# Fitting a nanobody to a bacterial DUF1653 domain-containing protein

How can a binder cover exposed hydrocarbon without leaving nearby polar groups short of partners? That is the problem on this bacterial DUF1653 domain-containing protein, whose strands present leucine, isoleucine and cysteine beside glutamines and charged residues.

Target sequence: MQEVHVGKVYKHFKGHQYLVLCIAMHTETNETMVIYQDLHDQDKIYARPYDMFISKVDKEKYPYIQQIYRFQEVL

Starting nanobody (VHH): EVQLVESGGGLVQPGGSLTLSCAASGFTFSINSMAWYRQAPGKKRELVAFIQRDGITNYMDSVKGRFTISRDNAKNSVYLQMNSLRAEDTAVYYCAAFSVETIKMSWGQGTLVTVSS

Here is the predicted structure of the unmutated complex.
Amino acid sequence: MQEVHVGKVYKHFKGHQYLVLCIAMHTETNETMVIYQDLHDQDKIYARPYDMFISKVDKEKYPYIQQIYRFQEVL
Amino acid sequence: EVQLVESGGGLVQPGGSLTLSCAASGFTFSINSMAWYRQAPGKKRELVAFIQRDGITNYMDSVKGRFTISRDNAKNSVYLQMNSLRAEDTAVYYCAAFSVETIKMSWGQGTLVTVSS
């Protein structure tokens, strides 16, 4: 997945689902951040660097996981 | 302090329509995304629809084509037009805001929608 869409739901490869709330700049590090909500615990808001959000599952560590990206948009 | 006040819930027959409204205050409405969630009896609260500050929308698959989220920045309000209602749409509907200023979700009190023949 090369592009993160605000307002879309993403499934983490461990099974949890998240809503992307916005894309923001981290003013200390100048990193682009994905800001997202845990749909299971809806007051929990997380931030992750954009490049890490769109990264692939480490198949050496998780060889049984079929999902390619760590976060995959739910169709 | 952020306040979200929902209205427009009620009893409706299958196939019917309702419009929910949410009046917002206590934050800069025009820069924040808004959403509707719902919680059916015995179920977890689920996202229904999301609208970005610029008006771009997204919906859960189960409501696509039947529900429309919209916003009016001049009135600090967000709406949910619900058409072709089904029994499975019965739930308490919550208006929600994500505040970019506080990095927090804010929730309304909920409005009950009952779809029953």

Every effect on binding described here comes from a computer model's assessment of predicted structures, and nothing is measured. Numbering is sequential along each chain, with no antibody scheme, and residues are the binder's unless assigned to the target. Each trial is compared with the parent sequence, the best design up to that point.

## E101→D/M105→F

Does E101→D/M105→F make the binder less effective?

Prediction: Yes, less effective. In CDR3, M105 rests against target L21, Q37 and I45, whereas phenylalanine keeps only the two hydrophobic partners. A rigid ring may fit less well than flexible methionine, although the substitution at 101, which has no stable contact in either form, could contribute.

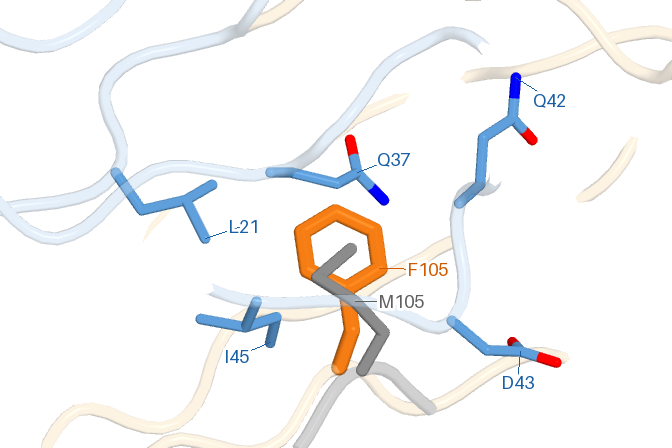
M105→F, with the old side chain gray, the new one orange, and target L21, Q37, Q42, D43 and I45 blue. In every panel, a dashed line is a polar contact in that particular model; some don't hold up in repeat predictions, and the text doesn't count them.

## N32→D/E101→D

Does N32→D/E101→D retain, exceed or fall short of the parent sequence's binding?

Prediction: It falls far short. Neither N32 in CDR1 nor E101 in CDR3 consistently touches the target, yet the variant cannot be placed reliably. The contacts do not explain this result.

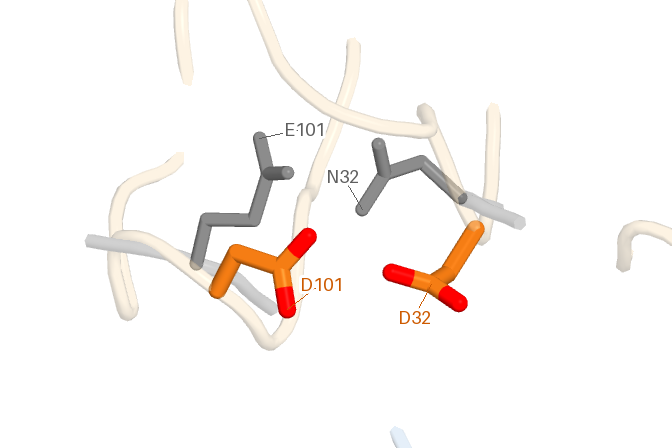
N32→D/E101→D laid onto the parent's pose, with no target residue near enough to draw.

## S33→L/E101→D

If I order S33→L/E101→D, should I expect better or worse binding?

Prediction: Worse; binding drops. S33 in CDR1 only grazes target L21, and leucine packs against it. However, F50 loses target L19, and Q52 loses both its packing and its backbone hydrogen bond with target V6. The added bulk may ease CDR2 away from the surface.

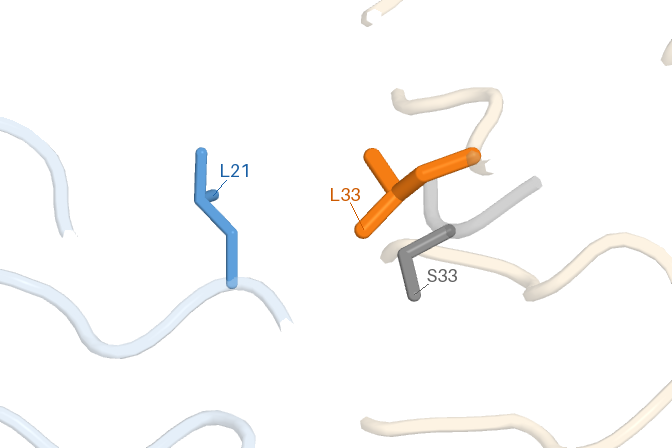
S33→L beside target L21.

## S33→W/Q52→V

Is S33→W/Q52→V harmful or helpful to the complex?

Prediction: Very harmful. No dependable binding geometry emerges. Tryptophan may crowd target L21, which serine just reaches, while valine in CDR2 lacks the amide that Q52 can offer the backbone of target V6. Either substitution could be responsible.

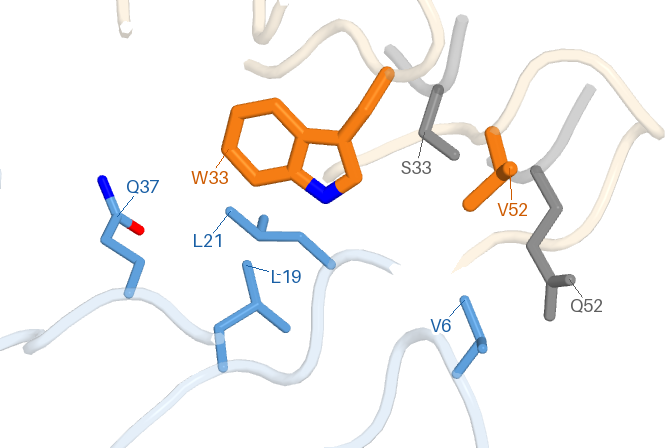
S33→W/Q52→V with target V6, L19, L21 and Q37.

## N58→K/M105→Q

Does N58→K/M105→Q weaken the binder's hold on the target?

Prediction: Yes, greatly. In the parent, N58 in CDR2 hydrogen-bonds to target K8 and the backbone of target G7, but the variant's placement is uncertain. Lysine could repel target K8, and glutamine may be too polar to replace methionine against target L21 and I45.

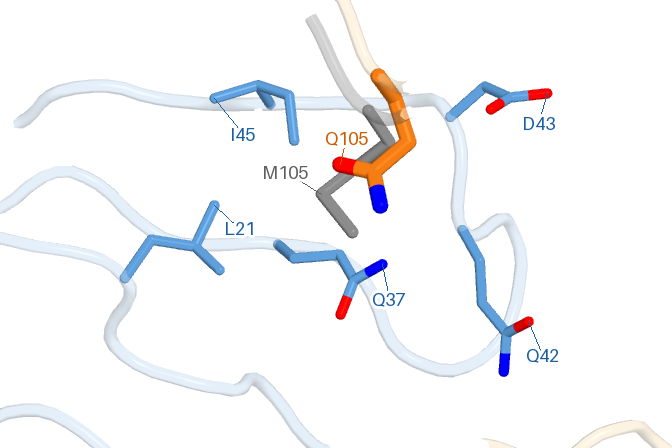
M105→Q laid onto the parent's pose, with target L21, Q37, Q42, D43 and I45.

## F50→S/Q52→L

Does F50→S/Q52→L match, surpass or trail the parent sequence in binding?

Prediction: It trails by a wide margin. The model finds no convincing arrangement for the complex. F50 in CDR2 spans target V6, G7, L19 and L21, a patch that small, polar serine probably cannot cover. Leucine also removes the hydrogen-bonding amide at 52.

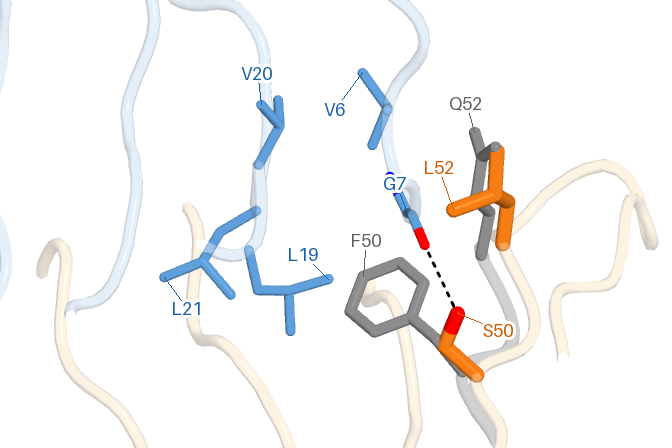
F50→S/Q52→L with target V6, G7, L19, V20 and L21.

## F50→L/M105→N

I'm considering F50→L/M105→N. Does it bind better or worse than the parent sequence?

Prediction: Much worse. F50 and M105 both lie against target L21, and replacing them leaves the binding position unresolved. Leucine stays hydrophobic but lacks the broad aromatic face, while asparagine is shorter and more polar than methionine. Together they may leave the patch poorly covered.

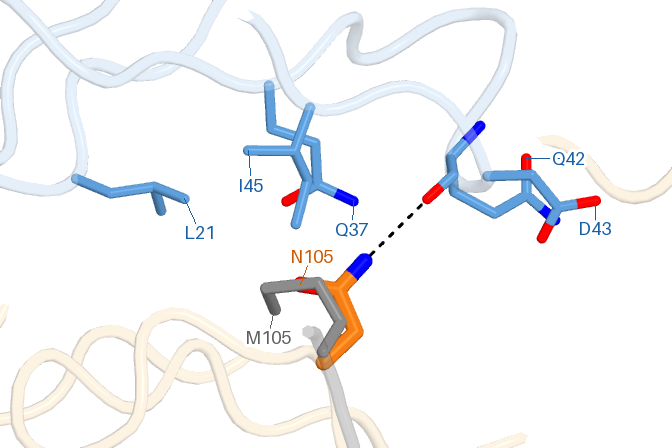
M105→N with target L21, Q37, Q42, D43 and I45.

## Q52→L/N58→K

Does Q52→L/N58→K help or harm the complex?

Prediction: It harms it severely. The parent's two CDR2 residues hydrogen-bond to the target backbone at V6 and G7, whereas the variant has no trustworthy fit. Losing both amides plausibly loosens this side of the interface, though their separate contributions are unknown.

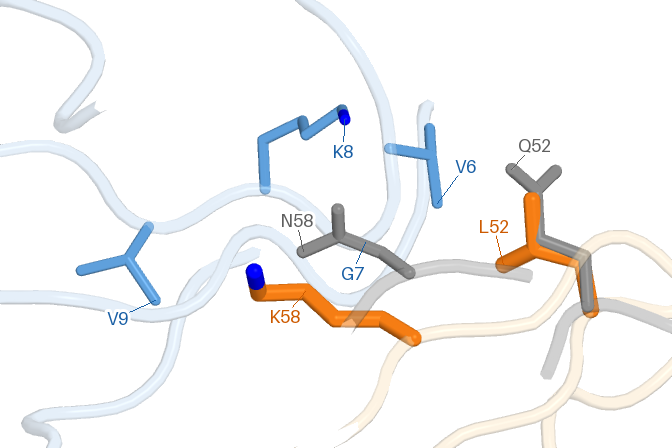
Q52→L/N58→K with target V6, G7, K8 and V9.

## Q52→I/I103→D

Is the binder less effective with Q52→I/I103→D?

Prediction: Yes, far less effective. I103 in CDR3 leans on target I45, where burying an aspartate would probably be costly. Isoleucine at 52 offers no side-chain hydrogen bond to the backbone of target V6. The new complex is too uncertain to distinguish these explanations.

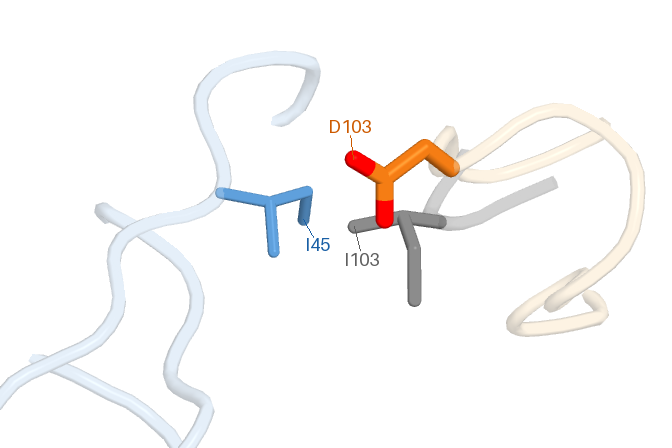
I103→D laid onto the parent's pose, beside target I45.

## N32→D/I103→L

Does N32→D/I103→L equal, exceed or fall below the parent sequence's binding?

Prediction: It exceeds it, and both substitutions are carried forward. Position 32 still makes no lasting contact, and L103 only brushes target I35 and I45, where isoleucine packs against the latter. Elsewhere, S33 gains a hydrogen bond to the backbone of target L21, while Q52 loses its bond to the backbone of target V6 and N58 stops packing against target K8.

The new hydrogen bond may outweigh these losses, but neither substitution can be credited alone.

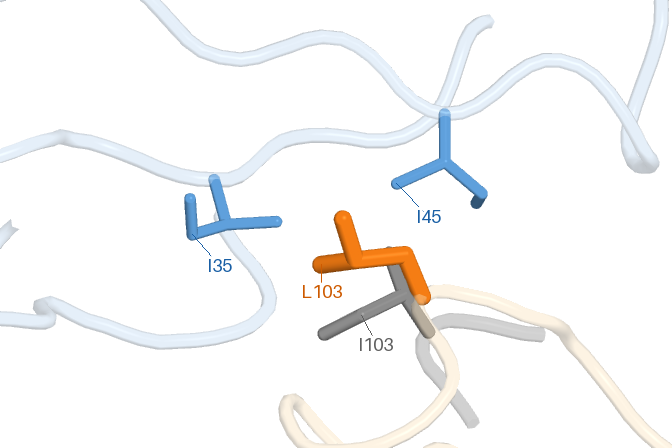
I103→L with target I35 and I45.

## N58→G/F98→Y

Suppose I order N58→G/F98→Y. Does it bind better or worse than the parent sequence?

Prediction: Worse; binding drops sharply. F98 in CDR3 sits against target L21, I35 and I45, where tyrosine's hydroxyl might lack a partner. Glycine removes the side chain at 58, the position that bonds to the backbone of target G7. With no reliable structure for the variant, both explanations remain tentative.

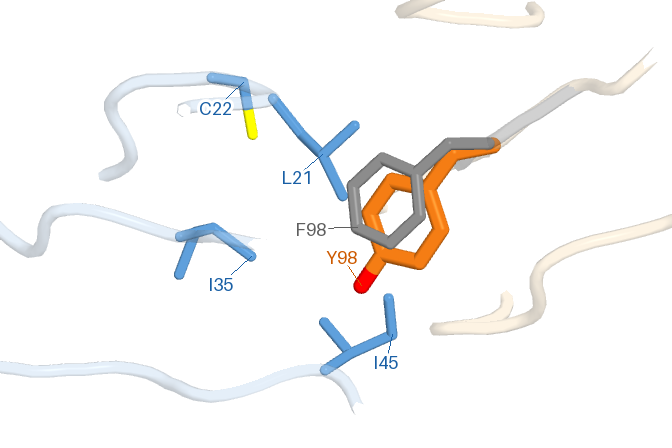
F98→Y laid onto the parent's pose, with target L21, C22, I35 and I45.

## F29→S/E101→D

Is F29→S/E101→D helpful or harmful to the complex?

Prediction: Helpful, so both substitutions join N32→D/I103→L in the parent sequence. Neither position 29 in CDR1 nor 101 in CDR3 holds a contact before or after, leaving the gain unexplained, although loop shape might matter. E101→D also appears in three earlier, poorer variants, so it cannot be assumed to help by itself.

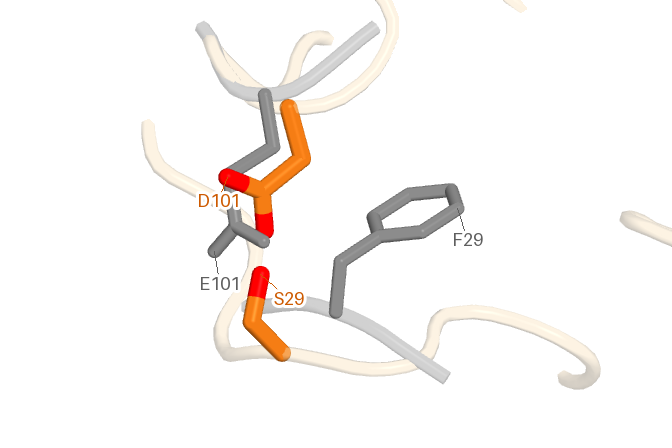
F29→S/E101→D, with no target residue close enough to show.

## N58→Y/V100→I

Does N58→Y/V100→I render the binder less effective?

Prediction: Yes, much less effective. V100 in CDR3 skims target C22 and A24, and isoleucine packs against both, plus target I35. Y58 lies against target V6, G7 and K8 and bonds to the backbone of the first.

However, N58's hydrogen bonds to the target backbone at G7 and L75 disappear, as does the bond that the parent's Q52 now makes to the backbone of target L21. The extra packing apparently fails to compensate.

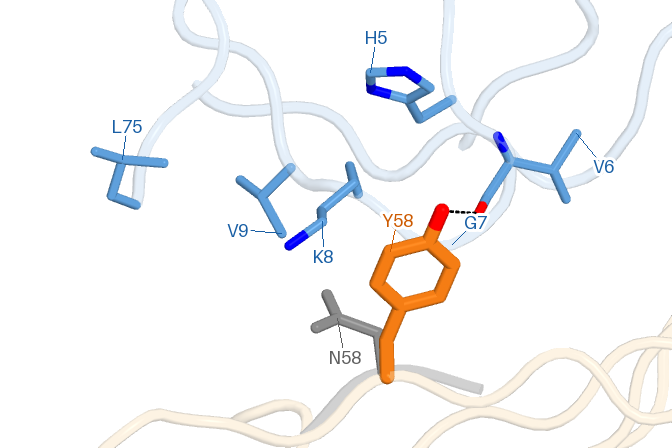
N58→Y with target H5, V6, G7, K8, V9 and L75.

## K104→R/M105→F

Does K104→R/M105→F preserve, improve on or fall short of the parent sequence's binding?

Prediction: It falls far short. In the parent, K104 lightly touches target I45 and M105 fits against target L21, Q37 and I45, but the variant's contacts cannot be assigned with confidence. A second decline involving F105 suggests that the ring is a poor fit, though arginine may contribute despite keeping the charge.

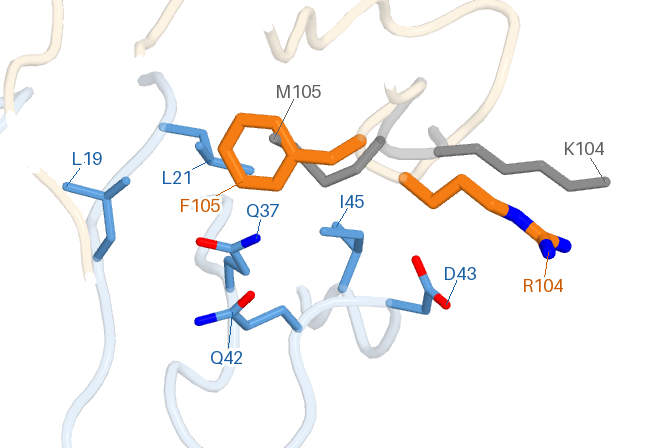
K104→R/M105→F laid onto the parent's pose, with target L19, L21, Q37, Q42, D43 and I45.

## L103→I/K104→R

I'm deciding whether to order L103→I/K104→R. Is its binding better or worse?

Prediction: Far worse. The binder adopts a different pose. L103 and K104 both graze target I45, whereas I103 settles against target L21 and C22, and R104 has no steady partner. Isoleucine branches nearer the backbone than leucine and might reshape CDR3, but its effect is not separated from arginine's.

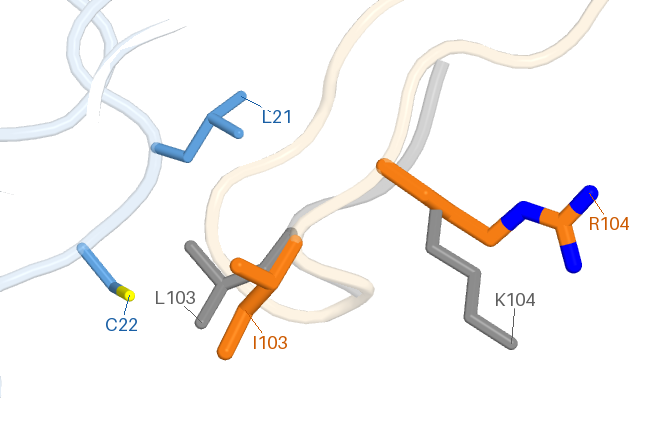
L103→I/K104→R with target L21 and C22, the parent laid onto the variant's pose.

## S33→L/L103→I

Does S33→L/L103→I harm or help the complex?

Prediction: It harms it greatly. L33 packs against target L21 and C22 in place of serine's backbone hydrogen bond, and position 103 trades a faint contact with target I45 for one with target A47. The binder shifts and V100 gains packing against target A24, but F50 loses target L19, and Q52 and N58 lose their bonds to the target backbone at L21 and G7, respectively.

Both L33 variants disturb CDR2 contacts, which suggests there is little room at 33.

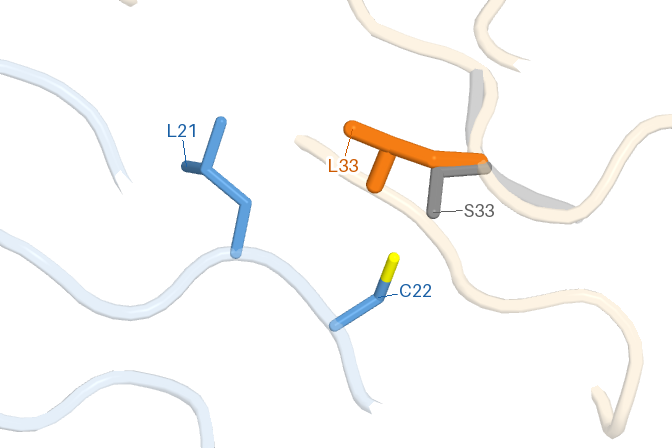
S33→L with target L21 and C22, the parent laid onto the variant's pose.

## The final design: F29→S/N32→D/E101→D/I103→L

The best design overall carries these four substitutions and is predicted to bind far better than the start, with a confidently modelled interface.

Final sequence: EVQLVESGGGLVQPGGSLTLSCAASGFTSSIDSMAWYRQAPGKKRELVAFIQRDGITNYMDSVKGRFTISRDNAKNSVYLQMNSLRAEDTAVYYCAAFSVDTLKMSWGQGTLVTVSS

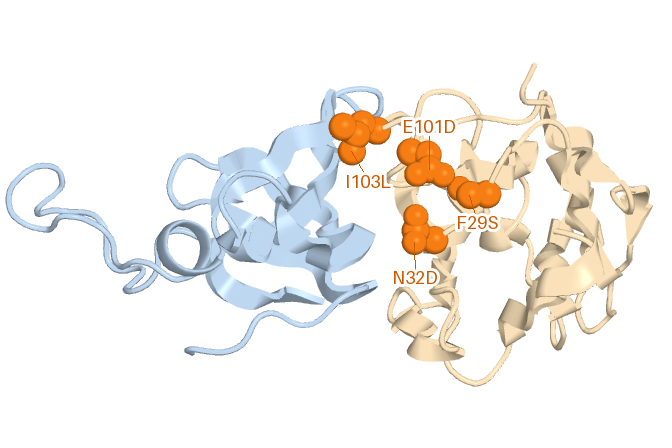
The final complex, with the target pale blue, the binder pale orange and the side chains that differ from the start as orange spheres.

## What does this target want from a binder?

The predictions favor hydrophobic cover around target L21. The ring of F50 extends from there to target V6, G7 and L19, the ring of F98 to target C22, I35 and I45, and flexible M105 to target Q37 and I45.

They also favor polar residues that hydrogen-bond to the target backbone: small S33 and the amide Q52 at target L21, and N58 at target G7 and L75. The framework, untested here, completes the interface. L47 meets target L19, while Y37, R45 and W107 surround target Q42 and hydrogen-bond to target Q37, Q42 and D43, respectively.

The favored design has leucine at 103, together with S29, D32 and D101, although none is a principal contact. The predictions discourage bulk at 33, aliphatic residues at 52, smaller side chains at 50, a hydroxyl at 98, aspartate at 103, amides or phenylalanine at 105, and lysine, glycine or tyrosine at 58. Because every trial pairs two substitutions, these preferences are inferences. The recurring pattern is that packing gained at the expense of the parent's backbone hydrogen bonds goes with weaker predicted binding.